Designing a minibinder against tRNA-guanine(15) transglycosylase

The target is tRNA-guanine(15) transglycosylase from the TACK group, possibly a single domain of it.

Target sequence: MEKFVKLQQSLDALFGRGTSKFLPKDLDIELSRKTGRIRTVSHKGKLLCTLRINGSLAISINFAQTLLQSKTFKENCIEVNKDAAPFVMEGRSVFCKHVTWCGKNVKVSSDTPVLFENQVIAVGKAILSSKMISDLNLGVAIKVRDSLKSRKEKIVV

Starting binder sequence: DEKELEKAFKEGDEERAKRVLERMARKAKSLYALATFAYRLDLKYGGKVDYDFARNVIFSVNQ

Backbone model:
Amino acid sequence: MEKFVKLQQSLDALFGRGTSKFLPKDLDIELSRKTGRIRTVSHKGKLLCTLRINGSLAISINFAQTLLQSKTFKENCIEVNKDAAPFVMEGRSVFCKHVTWCGKNVKVSSDTPVLFENQVIAVGKAILSSKMISDLNLGVAIKVRDSLKSRKEKIVV
Amino acid sequence: DEKELEKAFKEGDEERAKRVLERMARKAKSLYALATFAYRLDLKYGGKVDYDFARNVIFSVNQ
């Protein structure tokens, strides 16, 4: 299962060792014919992630919730306050002032789940790194790509 | 560069690995693909040059 091992290694490299242990079995892994890299990963007809051209993985809300079982994966996430959560659920950006906790592995352009009360409410792209979010109290921290109220797929608990 | 980096991982040559990684990181449009490649080299050879070393080098190159 070369494709499955390749996916495991990508997850662990990008999100931390041990992240891939929560990966479900029985995956549909589609490779790009042009590059030979992973293009999409699905589980029983539901998209889990896609490969971006830059080599990062764009993860779904459901997949992020599953991976959150990993303490290491949580270090790639941020948490927001109660006041921001409803707007983030609708797809609005997360500002630095709304962040109550930021994982140490958040990097510029990384795929970053947004948490509220231990639930993934959105996923998006980090505009700032963990250090910059912590040091700055100004500007956009995460640009949301998908959120609970605007998503095409529902969260599976 | 990928072949040269692999040789550095295989031989445990930290100085060579650092120089090659810095060169690759400066040219890369994305550091994520480079990081994944380095992770796979660590899994393959498991020597003195490892992913923790490589990650620190990669992500210290001017942001």

All structures and binding outcomes described here come from computation, and none is an experimental measurement.

Round 1. In the starting binder, our first reference, Ala33 on helix 3 grazes the target's Arg37 and Asn54, while Thr36 brushes Ser10, Ala13 and Leu14. What do Ala33Glu and Thr36Ile do together? Prediction: The variant outperforms the reference in silico by a wide margin and replaces it. Glu33 forms a salt bridge with Arg37, and Ile36 packs against Ala13 and Leu14. Charge pairing and a larger hydrophobic surface probably help, though their shares cannot be separated.

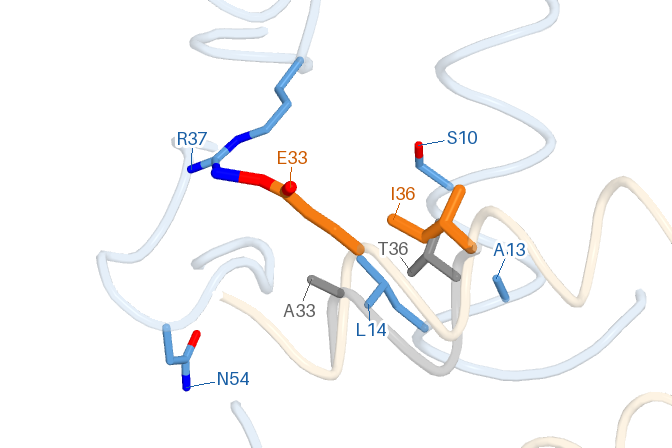
Ala33Glu and Thr36Ile near target Ser10, Ala13, Leu14, Arg37 and Asn54, with old side chains gray, new ones orange and target residues blue. The close-ups each come from a single predicted structure, whose polar contacts are dashed; some don't hold up in repeat predictions, and the text doesn't count them.

Round 2. On binder helix 3, Tyr39 lies against the target's Gln9, Asp12 and Ala13, and Arg40 hydrogen-bonds to Gln9 near the positively charged Lys6. How do Tyr39Lys and Arg40Lys fare? Prediction: They underperform badly in silico, with no reliable binding pose. Lysine may replace neither the ring's broad surface nor arginine's hydrogen-bonding geometry.

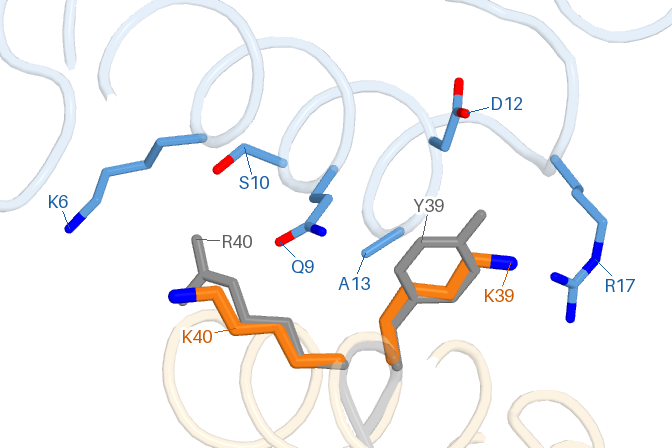
Tyr39Lys and Arg40Lys overlaid on the earlier pose, near target Lys6, Gln9, Asp12 and Ala13.

Round 3. Binder Arg40 bonds to the target's Gln9 but sits near Lys6, while Tyr51 on helix 4 rests on Ala13 and hydrogen-bonds to its backbone. What follows from Arg40Glu and Tyr51Phe? Prediction: In silico, the pair underperforms the reference. Glu40 makes a salt bridge with target Arg37 and Phe51 still rests on Ala13, but both hydrogen bonds disappear, as does Ile36's packing on Ala13. The new charge pair apparently cannot make up for these losses.

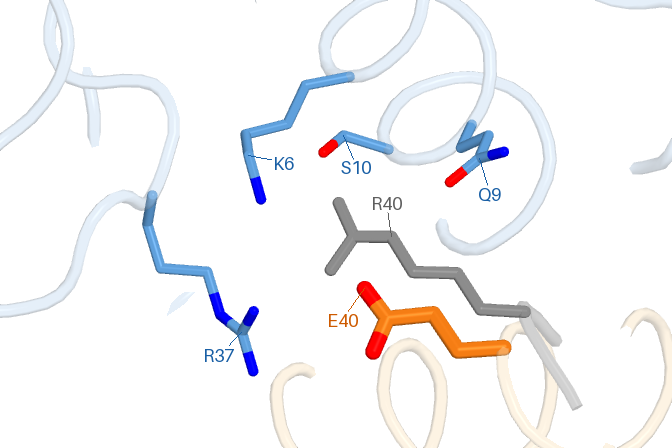
Arg40Glu with target Lys6, Gln9, Ser10 and Arg37.

Round 4. What if Arg40Tyr alone replaces the binder's hydrogen-bonding partner for target Gln9 with an uncharged ring? Prediction: This mutation heavily underperforms in silico, and the binder cannot be placed with confidence. Arginine's reach and hydrogen bonding seem to matter more than any repulsion from Lys6.

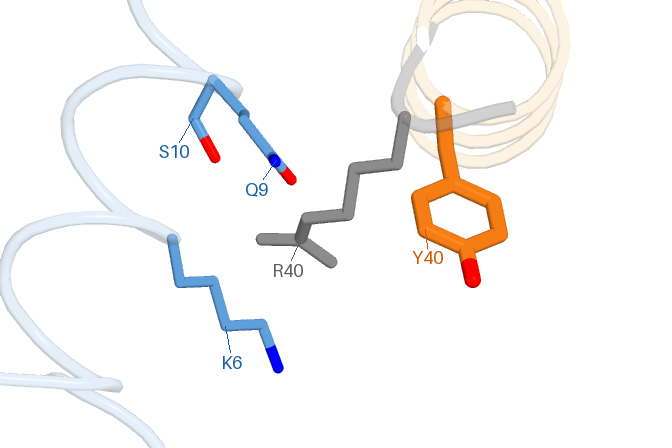
Arg40Tyr with target Lys6, Gln9 and Ser10.

Round 5. Ser30, in the binder loop before helix 3, hydrogen-bonds to the backbone of target Asn54, while Arg55 on helix 4 has no lasting target contact. How do Ser30Ala and Arg55Lys compare? Prediction: The variant outperforms in silico and becomes the reference. Ala30 packs against Asn54, and Lys55 skims Ala13, Leu14 and Lys107. Binder Tyr32 gains a backbone-to-backbone hydrogen bond with Asn54 and Arg40 gains a bond to Ser10, although Ile36 loses its packing on Ala13. Helix 3 may be settling more favorably, but neither mutation can be credited alone.

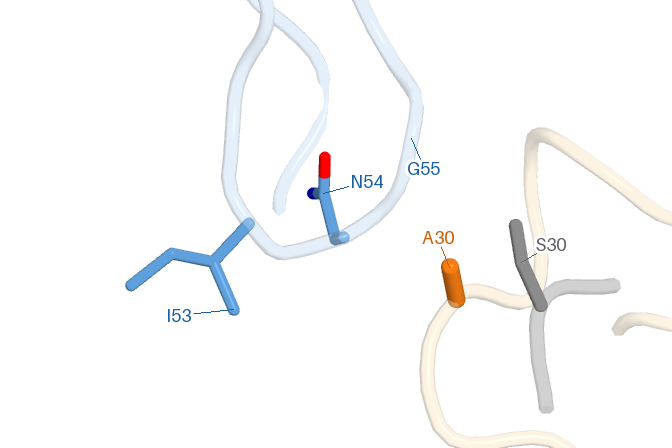
Ser30Ala with target Ile53, Asn54 and Gly55.

Round 6. On binder helix 3, Leu31 hardly reaches the target's Asn54, and Ile36 packs against Ser10 and Leu14. What do the smaller side chains of Leu31Val and Ile36Val bring? Prediction: The variant roughly matches the reference in silico and is not kept. Val36 retains both contacts and Val31 makes a backbone hydrogen bond with Asn54, while Arg40 loses its bond to Ser10. These changes may offset one another.

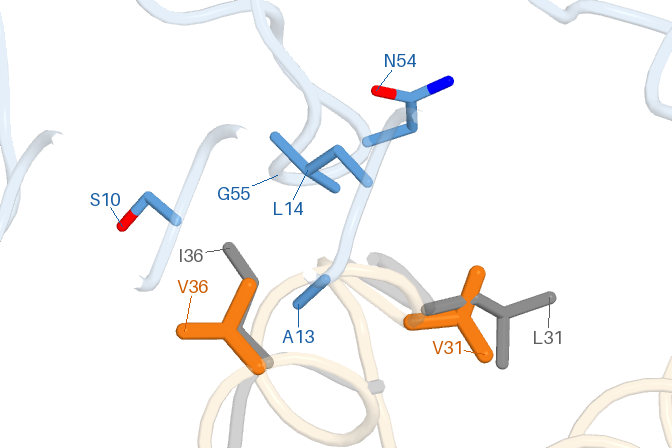
Leu31Val and Ile36Val with target Ser10, Ala13, Leu14, Asn54 and Gly55.

Round 7. Binder Leu43 on helix 3 packs against target Gln9, and Lys55 on helix 4 lightly touches Ala13, Leu14 and Lys107. What happens with Leu43Lys and Lys55Leu? Prediction: No dependable pose emerges, and the variant underperforms severely in silico. Putting a charge in place of leucine's nonpolar contact could be costly, though the mutation at 55 may also be responsible.

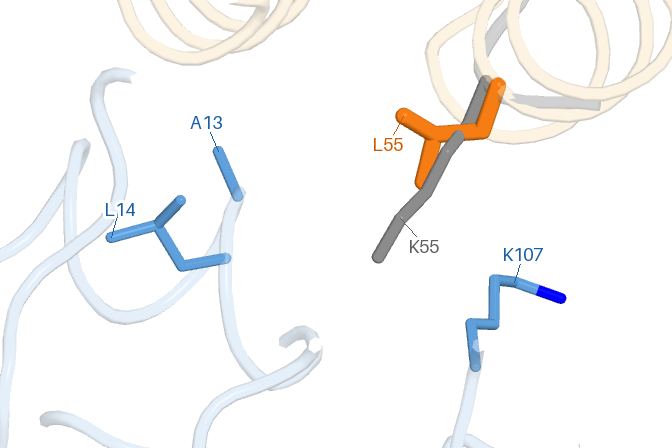
Lys55Leu overlaid on the earlier pose, near target Ala13, Leu14 and Lys107.

Round 8. On binder helix 3, Tyr32 nestles against the target's Leu14, Asn54, Gly55 and Ser56, and Asp42 forms a salt bridge with Arg17. What is the effect of Tyr32Glu with Asp42Gly? Prediction: The pair underperforms greatly in silico, leaving the pose uncertain. It removes both a ring and a charge pair, and glycine may loosen the helix, so several causes are plausible.

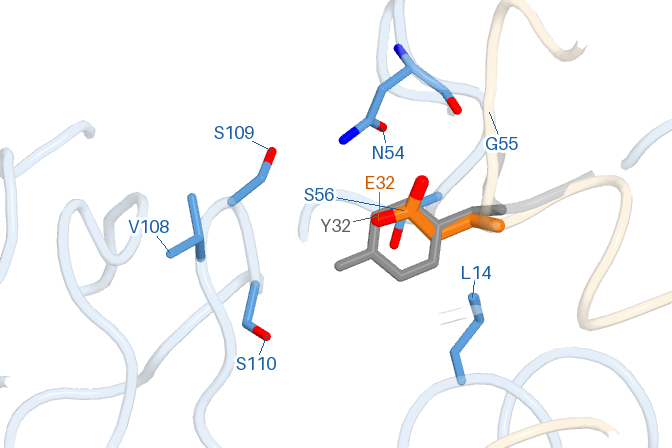
Tyr32Glu with target Leu14, Asn54, Gly55 and Ser56.

Round 9. Binder Glu33 packs against the target's Gly55 and Arg37, forming a salt bridge with the latter. What does reversing its charge with Glu33Lys do? Prediction: In silico, it underperforms by a large margin. Lys33 touches Asn54 and bonds to the backbone of Ile53, but puts positive charge beside Arg37. Despite some new contacts elsewhere, Tyr32 loses its backbone bond to Asn54 and Ile36 comes off Leu14. Repulsion in place of attraction probably unsettles the helix.

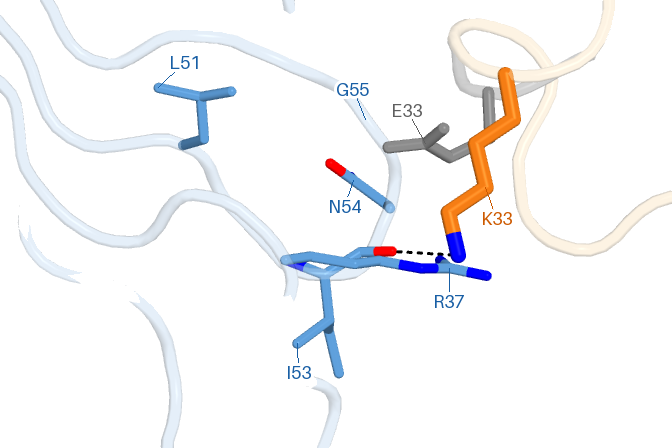
Glu33Lys with target Arg37, Ile53, Asn54 and Gly55.

Round 10. Binder Tyr32 covers target Leu14 and the stretch from Asn54 to Ser56, while Arg40 hydrogen-bonds to Gln9 and Ser10. How do the conservative mutations Tyr32Phe and Arg40Lys fare? Prediction: They markedly underperform in silico and yield no trustworthy pose. Arg40Lys is shared with round 2, which makes it a suspect, but the loss of tyrosine's hydroxyl could also matter.

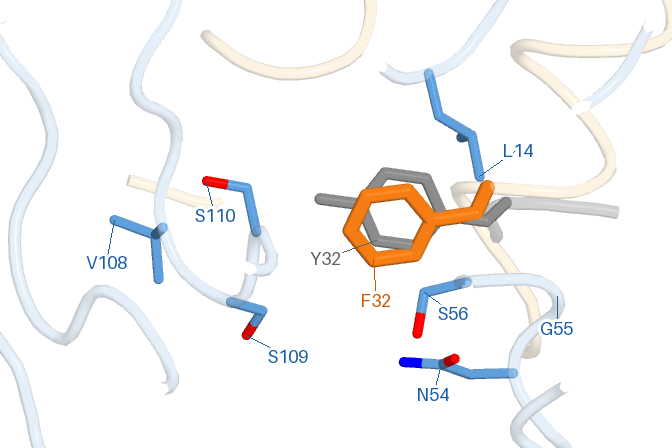
Tyr32Phe with target Leu14, Asn54, Gly55 and Ser56.

Round 11. Binder Glu33 pairs with the target's Arg37, and Tyr51 both packs on and hydrogen-bonds to Ala13. What comes of Glu33Met and Tyr51Glu? Prediction: The variant underperforms drastically in silico, without a credible pose. Methionine cannot form the salt bridge, and glutamate lacks the ring that covers Ala13; either loss could be to blame.

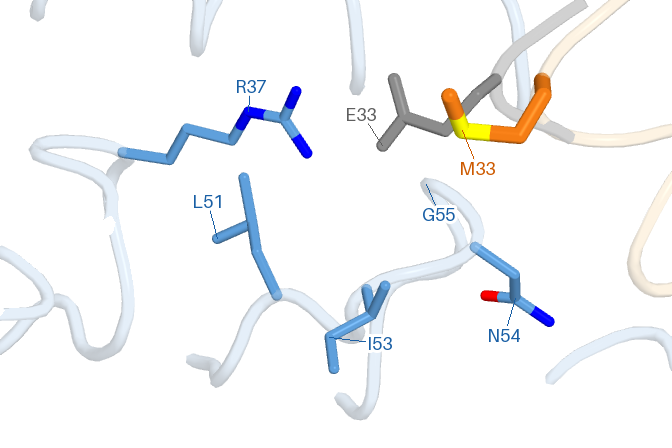
Glu33Met with target Arg37, Ile53, Asn54 and Gly55.

Round 12. Binder Tyr32 packs against target Leu14, Asn54, Gly55 and Ser56, and shares a backbone bond with Asn54. What does Tyr32His change? Prediction: Histidine underperforms tyrosine in silico. It keeps all those contacts, while Arg40 loses its bond to Ser10. The smaller, more polar ring may cover this patch less well.

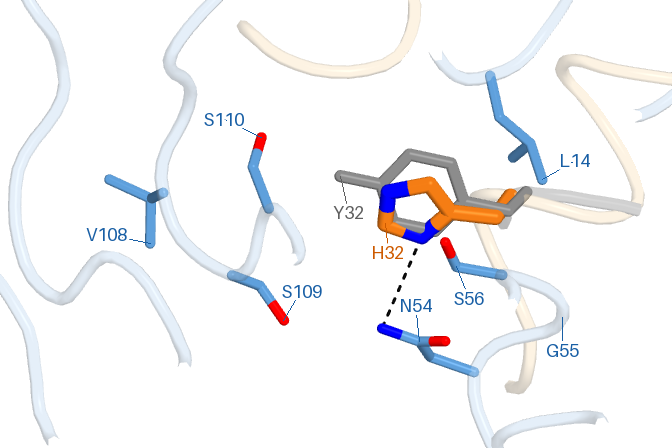
Tyr32His with target Leu14, Asn54, Gly55 and Ser56.

Round 13. Binder Glu33 lies against the target's Arg37 and Gly55. How does Glu33Asp, with the same charge and one less carbon, compare? Prediction: It strongly underperforms in silico. The salt bridge with Arg37 survives, but the packing on Arg37 and Gly55 does not. Charge alone therefore seems insufficient, and glutamate's length probably matters too.

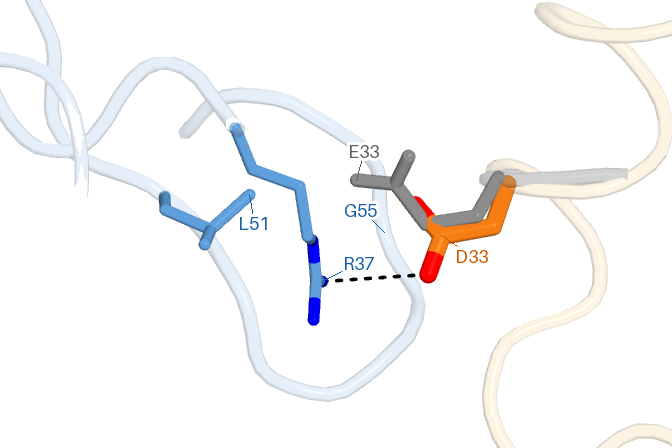
Glu33Asp with target Arg37, Leu51 and Gly55.

Round 14. On binder helix 3, Leu31 just brushes target Asn54, while Tyr39 spans Gln9, Asp12, Ala13 and Arg17. What about Leu31Trp with Tyr39Leu? Prediction: The binder has no convincing pose and underperforms badly in silico. As in round 2, losing the broad ring at 39 is a plausible cause, though a bulky Trp31 might also disturb the fit.

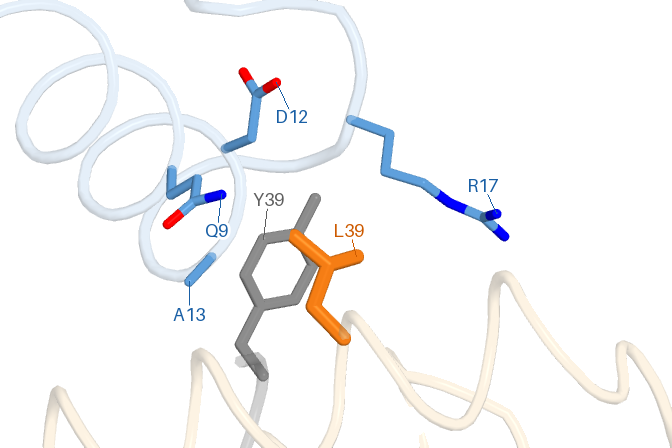
Tyr39Leu with target Gln9, Asp12, Ala13 and Arg17.

Round 15. Asp50, in the binder loop before helix 4, makes only glancing contact with the target's Arg17. What does Asp50Leu do? Prediction: It underperforms sharply in silico, and no pose can be trusted. So faint a contact does not explain this. Aspartate may stabilize the start of helix 4 or supply useful negative charge near Arg17.

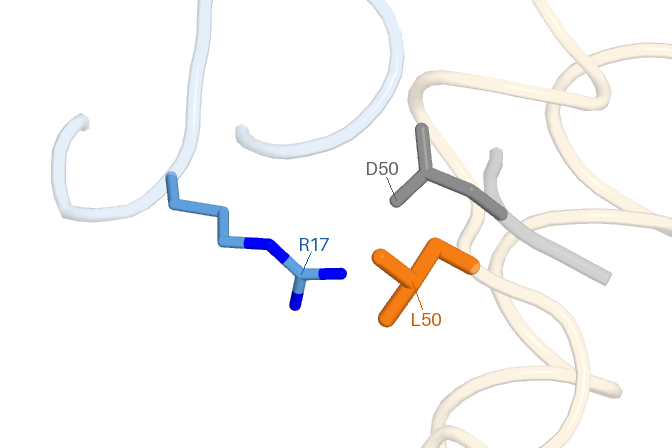
Asp50Leu with target Arg17.

Round 16. What if Tyr32Met swaps the binder ring lying on target Leu14, Asn54, Gly55 and Ser56 for a flexible hydrophobic chain? Prediction: Methionine heavily underperforms tyrosine in silico, leaving the binder's placement unresolved. Hydrophobicity alone appears insufficient, and the patch may need a flat, rigid partner.

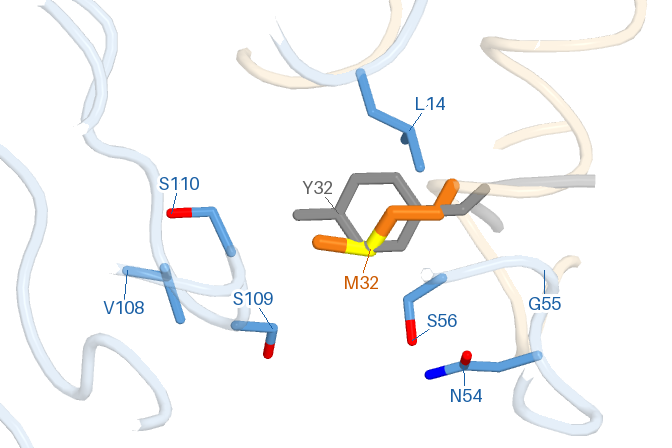
Tyr32Met with target Leu14, Asn54, Gly55 and Ser56.

Round 17. How does Tyr32Trp, which puts a double ring at the same binder position against target Leu14 and Asn54 to Ser56, compare? Prediction: Tryptophan outperforms tyrosine in silico, and this variant becomes the reference. It keeps the same packing partners and the backbone bond to Asn54, while Arg40 loses its bond to Ser10. The contacts alone do not explain the gain, but a larger ring plausibly covers the patch more fully. Histidine also lost the Ser10 bond, so that bond is unlikely to decide either result.

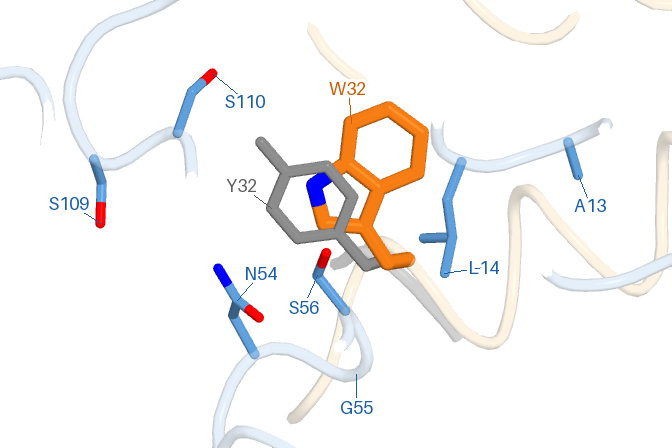
Tyr32Trp with target Ala13, Leu14, Asn54, Gly55 and Ser56.

Round 18. Binder Leu43 packs against target Gln9, and Tyr51 hydrogen-bonds to the backbone of Ala13. What results from Leu43Gln and Tyr51Phe? Prediction: In silico, the pair underperforms by a wide margin. Gln43 leaves Gln9 and only grazes Arg17, while Phe51 keeps its packing on Ala13 but has no hydroxyl to bond with. Both losses may contribute.

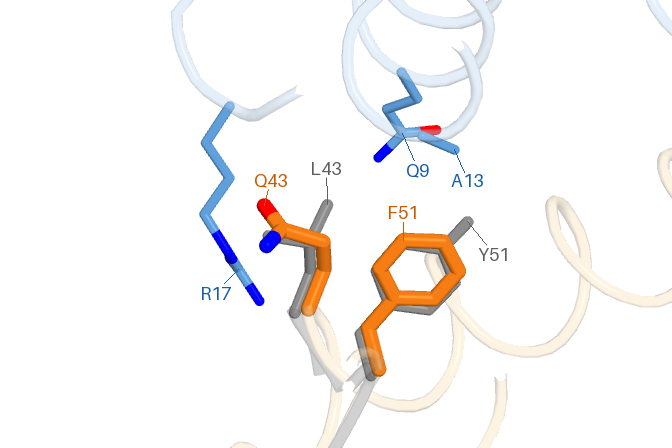
Leu43Gln and Tyr51Phe with target Gln9, Ala13 and Arg17.

The best design overall comes from round 17 and carries Ser30Ala, Tyr32Trp, Ala33Glu, Thr36Ile and Arg55Lys. It far outperforms the starting binder in silico, with a confidently predicted interface.

Final binder sequence: DEKELEKAFKEGDEERAKRVLERMARKAKALWELAIFAYRLDLKYGGKVDYDFAKNVIFSVNQ

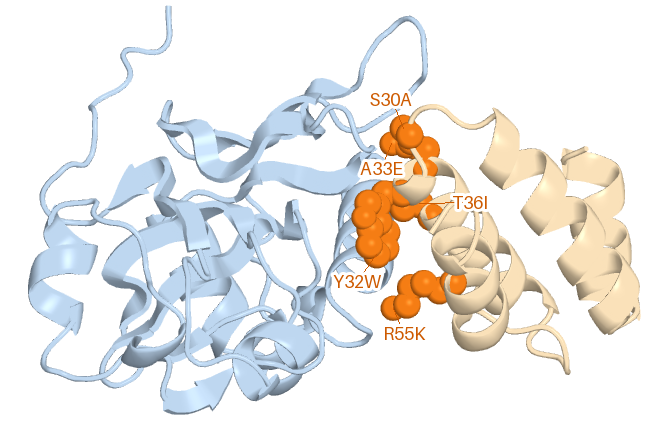
The final complex, with the target pale blue, the binder pale orange and side chains that differ from the start shown as orange spheres.

What does this target want from a binder? The predictions favor an interface carried mainly by binder helix 3, laid against the target helix spanning Lys6 to Leu14 and the stretch from Asn54 to Ser56. Single mutations give the clearest guidance. Position 32 favors a large aromatic ring, with tryptophan ahead of tyrosine, histidine behind and methionine far behind. Position 33 favors glutamate, long enough both to pair with and pack against target Arg37; avoid aspartate and lysine. Arg40, which bonds to target Gln9, is worth keeping, since every variant replacing it fares worse. Asp50 is also best retained, despite its slight contact.

Evidence from paired mutations is less direct. It favors a branched hydrophobic residue at 36 against target Ser10 and Leu14, Tyr39 across Gln9 to Arg17, Asp42 opposite Arg17, Leu43 on Gln9, and Tyr51 with its hydroxyl bonded to the Ala13 backbone. Ala30 and Lys55 are favored as a pair. Overall, the predictions argue against shrinking the interface rings, making the leucine contact polar, or assuming that a side chain of the same charge will serve equally well.